Q: What surface of the target does this minibinder cover?

A: A mostly helical face of a bacterial nucleotidyltransferase domain-containing protein, where aliphatic and aromatic side chains lie among charged ones. The structures and binding outcomes here are all computed predictions, not measurements.

Q: Here are the starting sequences.

Target: MIKRKAITQELTPLIGKLKERLEKEEDVIFAYIIGSYAKGKAGPMSDIDIAVYLDRKKEEIFDRKISLNILITDILKTDEVDLVILNEASPLFVHHSLKNGKLLFSKDEKKRIAFLVKNLKEYFDMQYYYGRFKEAILKRIEEGKYGL

Binder: MSAIRRFTKEEYEEIREELEFILEEVEELMRKYRKNGIDKEDLIILIELYLRVRQELMILDELEEEDEEEEEREN

Computed backbone of the complex, before any changes:
Amino acid sequence: MIKRKAITQELTPLIGKLKERLEKEEDVIFAYIIGSYAKGKAGPMSDIDIAVYLDRKKEEIFDRKISLNILITDILKTDEVDLVILNEASPLFVHHSLKNGKLLFSKDEKKRIAFLVKNLKEYFDMQYYYGRFKEAILKRIEEGKYGL
Amino acid sequence: MSAIRRFTKEEYEEIREELEFILEEVEELMRKYRKNGIDKEDLIILIELYLRVRQELMILDELEEEDEEEEEREN
């Protein structure tokens, strides 16, 4: 085992404080820790990456992100925090970020599941990583090898 | 080796890992649906996604078998 787990114990109280404080914000519906801290690879100089989903209109998100950054900075006593607003993140970013992300809290599991379902469908419908494979599938259909 | 392969072994593994990850996420979301209740629309999306991903995994396996059989005939 390793020194990072002992360091993780020292960081756990700050993460716990962050969780409790963010839970008090009525418009923060769910939140994750993402990035190096979620993967257990955080070093002393790593930024803390936080992703939140807000009950907010699109036009309100920019100002709210600013106020949330101030709040988080005050709790953690550092401005080396990357805050991501899941409401406006791309499907590619959400998929890769949450793949190894750790849920901090959820106030509404139905909304969280609906978000994840929508994002997963959008991610799957993206063709970029499937381009060559989808060409192969189409070719087999044209050759009559599948009953599609 | 000059065999005509559709994908390298590394490419097959990369595609398989991504499809398997998506399938695991679909299955997990279906479990959470049963526990928490979600919209019928979202459930329909999950069912469709499940079927499509499984179909693509089957096709991937068939393509890989064909590539391996082609290599054996040329060796």

How do I tell their residues apart?

A: Residues we name from 95 upward are the target's, and lower numbers are the binder's. Each mutant is built on and compared with the reference, the best design so far.

Q: L46, in the binder's second helix, rests on V117. Does the L46W mutant hold on more tightly?

A: Seemingly not; its predicted grip loosens. No reliable pose emerges, perhaps because tryptophan is too bulky for this spot.

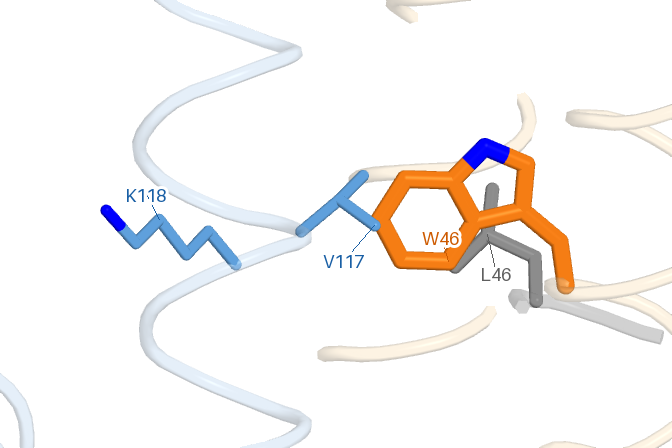
L46W laid onto the reference pose near V117 and K118, with the old side chain gray, the new one orange and target residues blue. Dashes in these pictures mark polar contacts in a single prediction; the text goes by what most predictions agree on, which may be fewer bonds.

Q: L29, in the first helix, touches L116 and V117, while E62, in the second, forms a salt bridge with R140. Characterise the outcome of L29M with E62R.

A: Impaired binding is predicted, with no dependable pose. Arginine may repel R140, though methionine could share the blame.

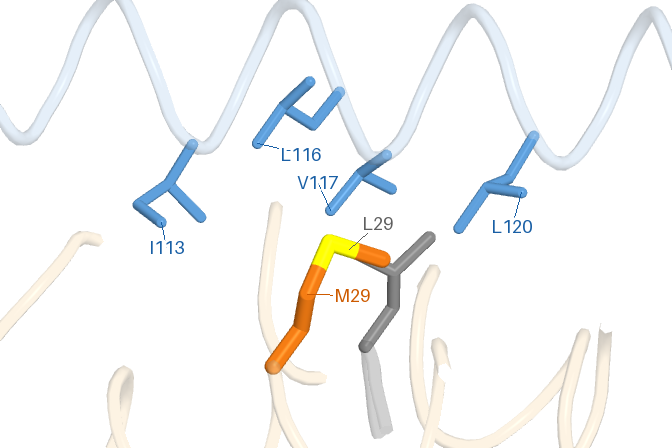
L29M beside I113, L116, V117 and L120.

Q: E18 hydrogen-bonds to H95 and Y123, F21 touches H95 and K99, and I59 meets F133 and I137. Do E18A, F21L and I59K together push affinity up or down?

A: Down, in the prediction, and the placement is uncertain. Losing hydrogen bonds and putting charge against a hydrophobic patch could both hurt.

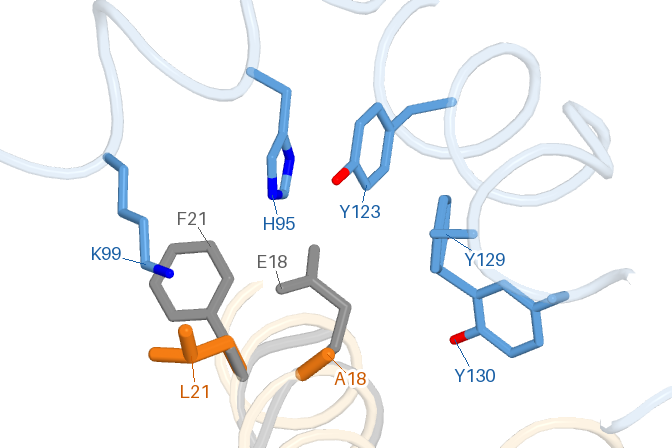
E18A and F21L laid onto the reference pose near H95, K99, Y123 and Y129.

Q: Back to L29, against L116 and V117. Does L29E improve binding, or is it a liability?

A: It's a predicted liability, without a convincing pose. A carboxylate is probably costly to bury among these hydrocarbon side chains.

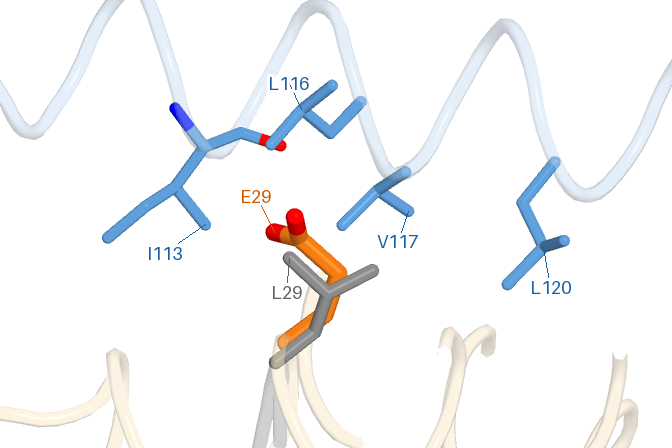
L29E laid onto the reference pose near I113, L116, V117 and L120.

Q: I22 sits against L120, Y123 and F124, and L46 against V117. What happens with I22L and L46K?

A: Predicted binding gets weaker, and the pose is unresolved. Lysine seems a poor partner for V117, but reshaping position 22 may also matter.

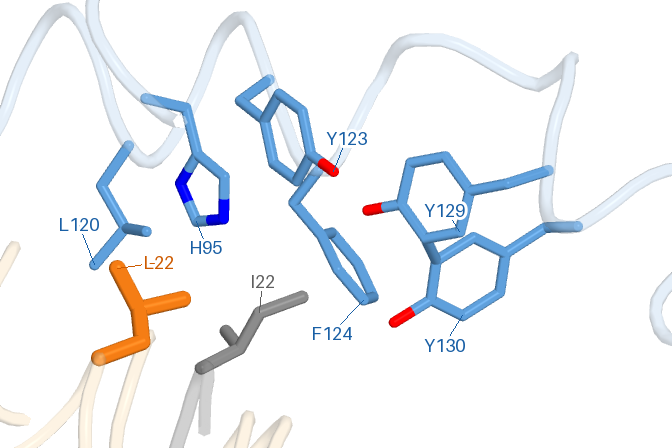
I22L laid onto the reference pose near L120, Y123 and F124.

Q: R52, in the second helix, touches F124 and pairs with D125. Does R52K make the binder stickier?

A: Yes, stickier in the model, and it becomes the reference. K52 keeps F124 but loses the D125 salt bridge, while E56 gains one with K134. The slimmer side chain may let its neighbours settle differently.

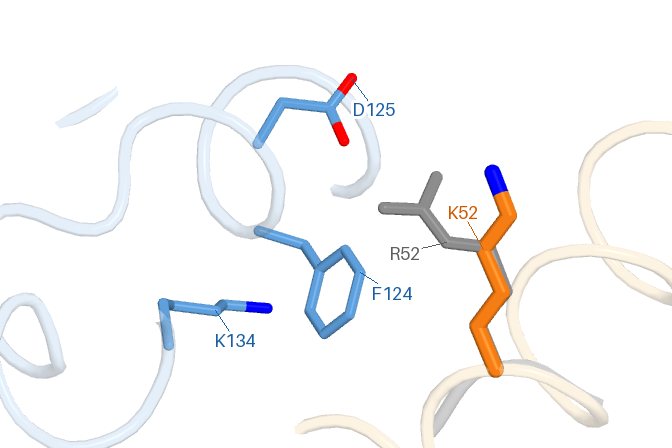
R52K with F124, D125 and K134.

Q: F21 touches H95 and K99, K32 lies near the like-charged R112, and D42 grazes A114 and V117. Does a mutant with F21D, K32Y and D42V hold on more tightly?

A: Seemingly not; its predicted grip loosens greatly, leaving no trustworthy pose. Trading an aromatic ring for a short acid is one possible cause among the three.

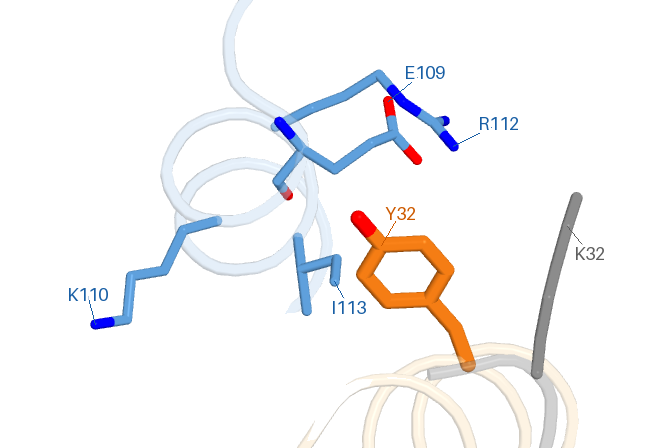
K32Y laid onto the reference pose near E109, K110, R112 and I113.

Q: In the first helix, E11 pairs with R132, I15 touches Y130 and F133, and F21 meets H95 and K99. Characterise E11W, I15V and F21Q together.

A: Severely impaired binding is predicted, with the placement unclear. Giving up a salt bridge and hydrophobic surface at once may be too much.

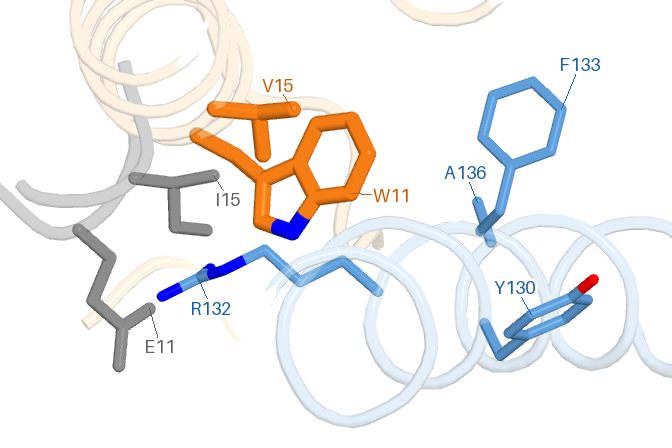
I15V and E11W near Y130, R132, F133 and A136.

Q: E25 touches L120, and loop residue D39 has no steady partner. E56 meets F124, F133 and I137 and pairs with K134. Do E25F, D39E and E56I push affinity up or down?

A: Far down, by prediction, with no reliable pose. Phenylalanine or branched isoleucine might crowd the interface, but neither is isolated.

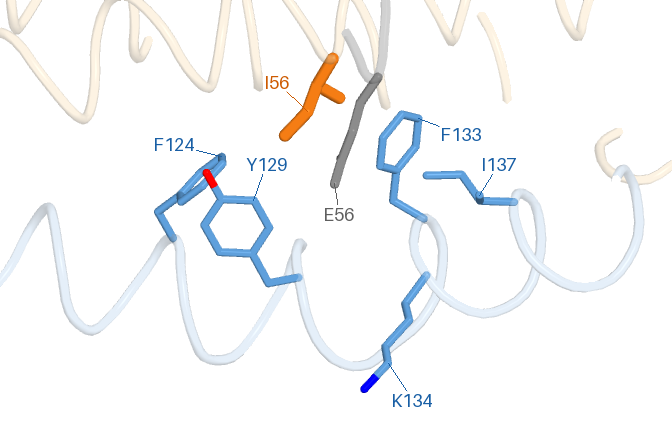
E56I near F124, F133, K134 and I137.

Q: Loop residue R6 makes a backbone hydrogen bond to R132 and lies near R140, while E11 pairs with R132. Do R6Y and E11W improve binding, or are they a liability?

A: A large predicted liability, with no settled pose. Both mutants containing E11W fare badly, suggesting that R132 favors an acidic partner, though each has other substitutions.

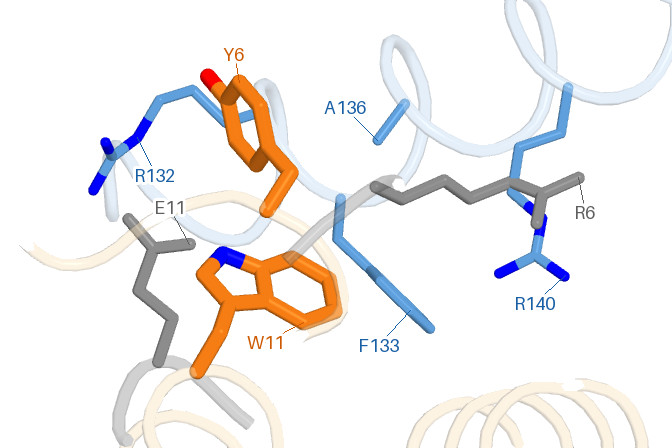
E11W and R6Y near R132, F133, A136 and R140.

Q: I22 touches L120 and Y123, and Q55 brushes I141. E56 pairs with K134 amid F124, F133 and I137. What happens with I22Q, Q55V and E56A?

A: Predicted binding improves, and all three enter the reference. Q22 touches F124 and hydrogen-bonds to Y129 and Y130, A56 fits against Y130 and F133, and V55 only grazes I137. E25 also gains a hydrogen bond to H95. An amide suited to tyrosines and a small residue making room for aromatic rings may outweigh the lost salt bridge, but the credit cannot be divided.

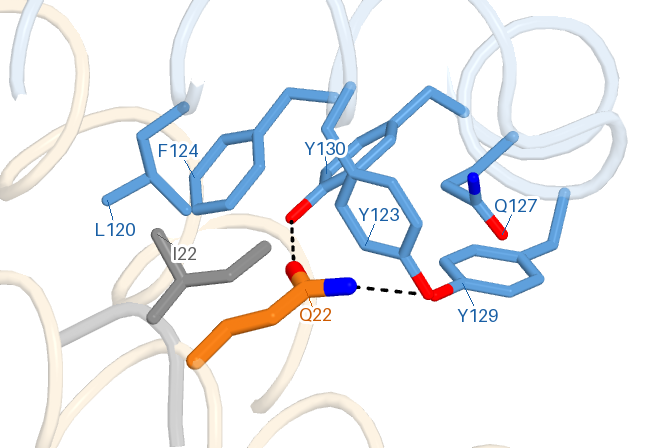
I22Q among L120, Y123, F124, Y129 and Y130.

Q: K32 touches I113 near R112, and E62 now hydrogen-bonds to Y146. Do K32E and E62I make the binder stickier?

A: No, about equally sticky in the model, so the reference stays. E32 keeps I113 but approaches E109, apparently exchanging one repulsion for another. I62 and I59 reach L148, perhaps offsetting the lost hydrogen bond.

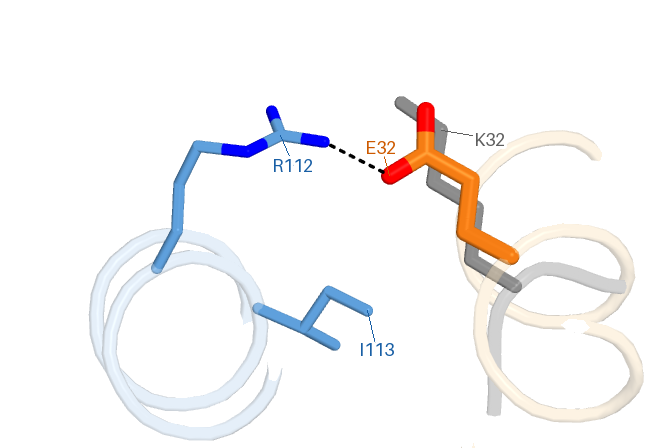
K32E beside R112 and I113.

Q: In the opening loop, R5 makes a backbone hydrogen bond to R132, which F7 also touches. L60, in the second helix, meets F133. Does a mutant with R5N, F7M and L60A hold on more tightly?

A: Seemingly not; its predicted grip loosens. N5 loses the hydrogen bond, M7 touches R132 and F133, and A60 still meets F133, though L19 no longer does. Thinner coverage of that ring may contribute.

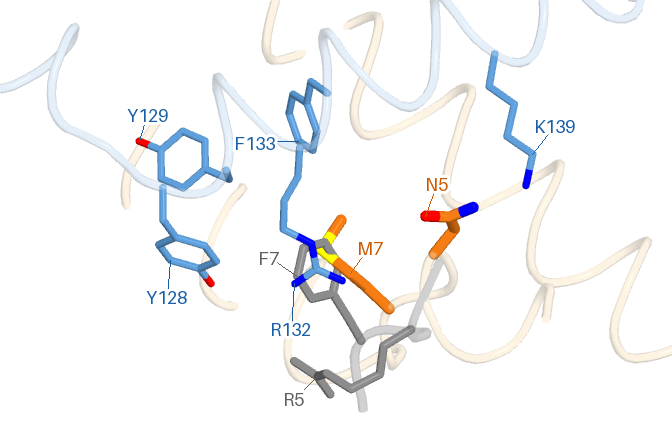
F7M and R5N near R132, F133 and K139.

Q: F21 touches K99, Q22 hydrogen-bonds to Y129 and Y130, and D42 rests on A114. Characterise F21A, Q22I and D42W together.

A: Impaired binding is predicted. A21 scarcely reaches K99, and I22 returns to L120 and Y123 without those hydrogen bonds. W42 adds V117 and K118, which apparently fails to compensate.

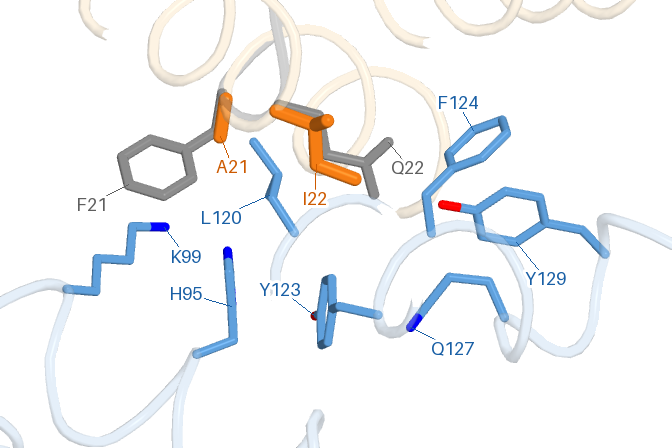
Q22I and F21A near K99, L120, Y123 and Y129.

Q: F21 lies against K99, and N36, in the loop between the helices, against I113. Do F21Y and N36G push affinity up or down?

A: Up, in the prediction, and both join the reference. Y21 keeps K99, G36 only brushes K110, and D39 gains a salt bridge with K110. D42 reaches V117 as L29 leaves it. Glycine may let the loop turn more comfortably, though tyrosine could contribute too.

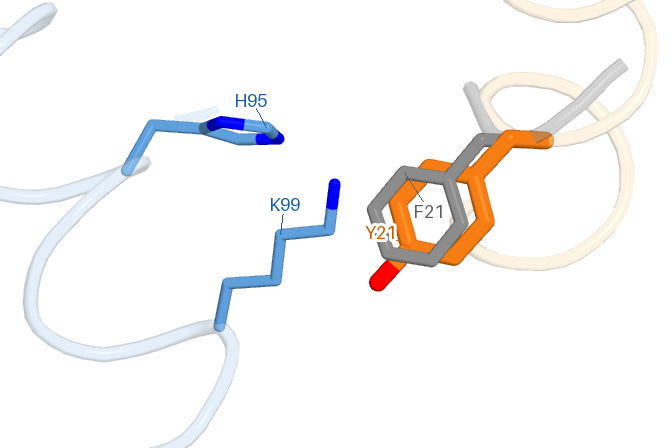
F21Y beside H95 and K99.

Q: K32 still touches I113 near R112. Does K32E alone improve binding, or is it a liability?

A: Neither; it's predicted to be neutral, and the reference stays. E32 keeps I113 and lies near E109, while L29 regains V117. With both charges nearby on the target, neither sign seems preferred.

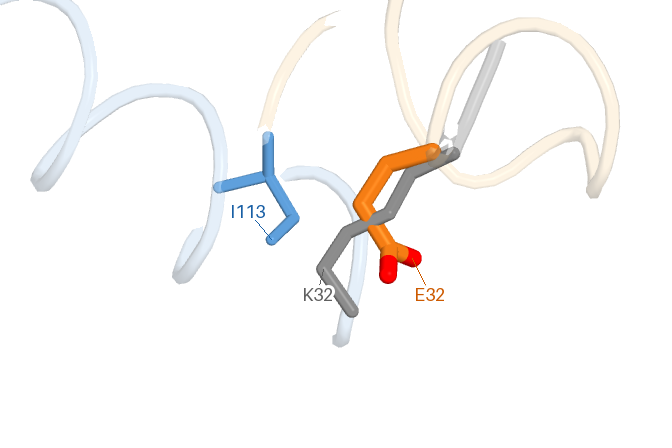
K32E beside I113.

Q: Which design comes out best overall?

A: The one carrying F21Y, I22Q, N36G, R52K, Q55V and E56A. It is predicted to bind far better than the start, with a confidently modelled interface.

Final binder: MSAIRRFTKEEYEEIREELEYQLEEVEELMRKYRKGGIDKEDLIILIELYLKVRVALMILDELEEEDEEEEEREN

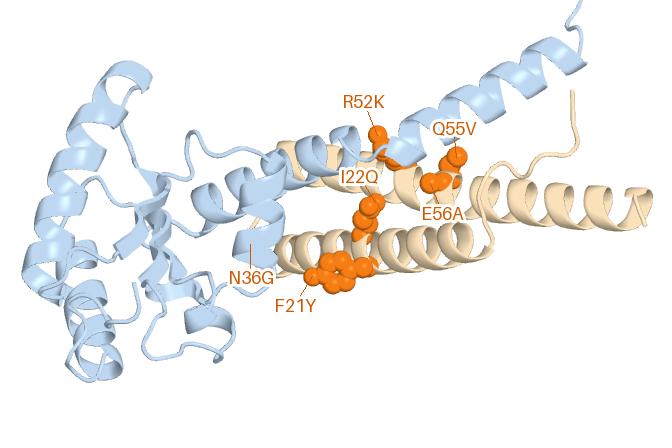
The final complex, with the target pale blue, the binder pale orange and side chains that differ from the start as orange spheres.

Q: What does this target want from a binder?

A: The predictions favor aliphatic side chains along its hydrophobic stripe: L29 on L116, I45 and L46 on V117, L49 and V53 on F124, and I59, L60 and L63 around F133. Within that stripe, they favor glutamine at 22 for Y129 and Y130, together with a small residue at 56.

Around the edges, the best model has an aromatic ring at 21 against K99, glycine at 36, and E18 and E25 hydrogen-bonding to Y129 and H95. Lysine at 52, the only gain isolated by a single substitution, pairs with D125 in this model. Acids at 39, 62 and 66 meet K110 and R140, while position 32 accepts either charge.

The predictions argue against glutamate at 29 and tryptophan at 46. More tentatively, since these changes come only in combinations, they discourage positive charge at 46, 59 or 62, tryptophan at 11, and losing the ring at 21.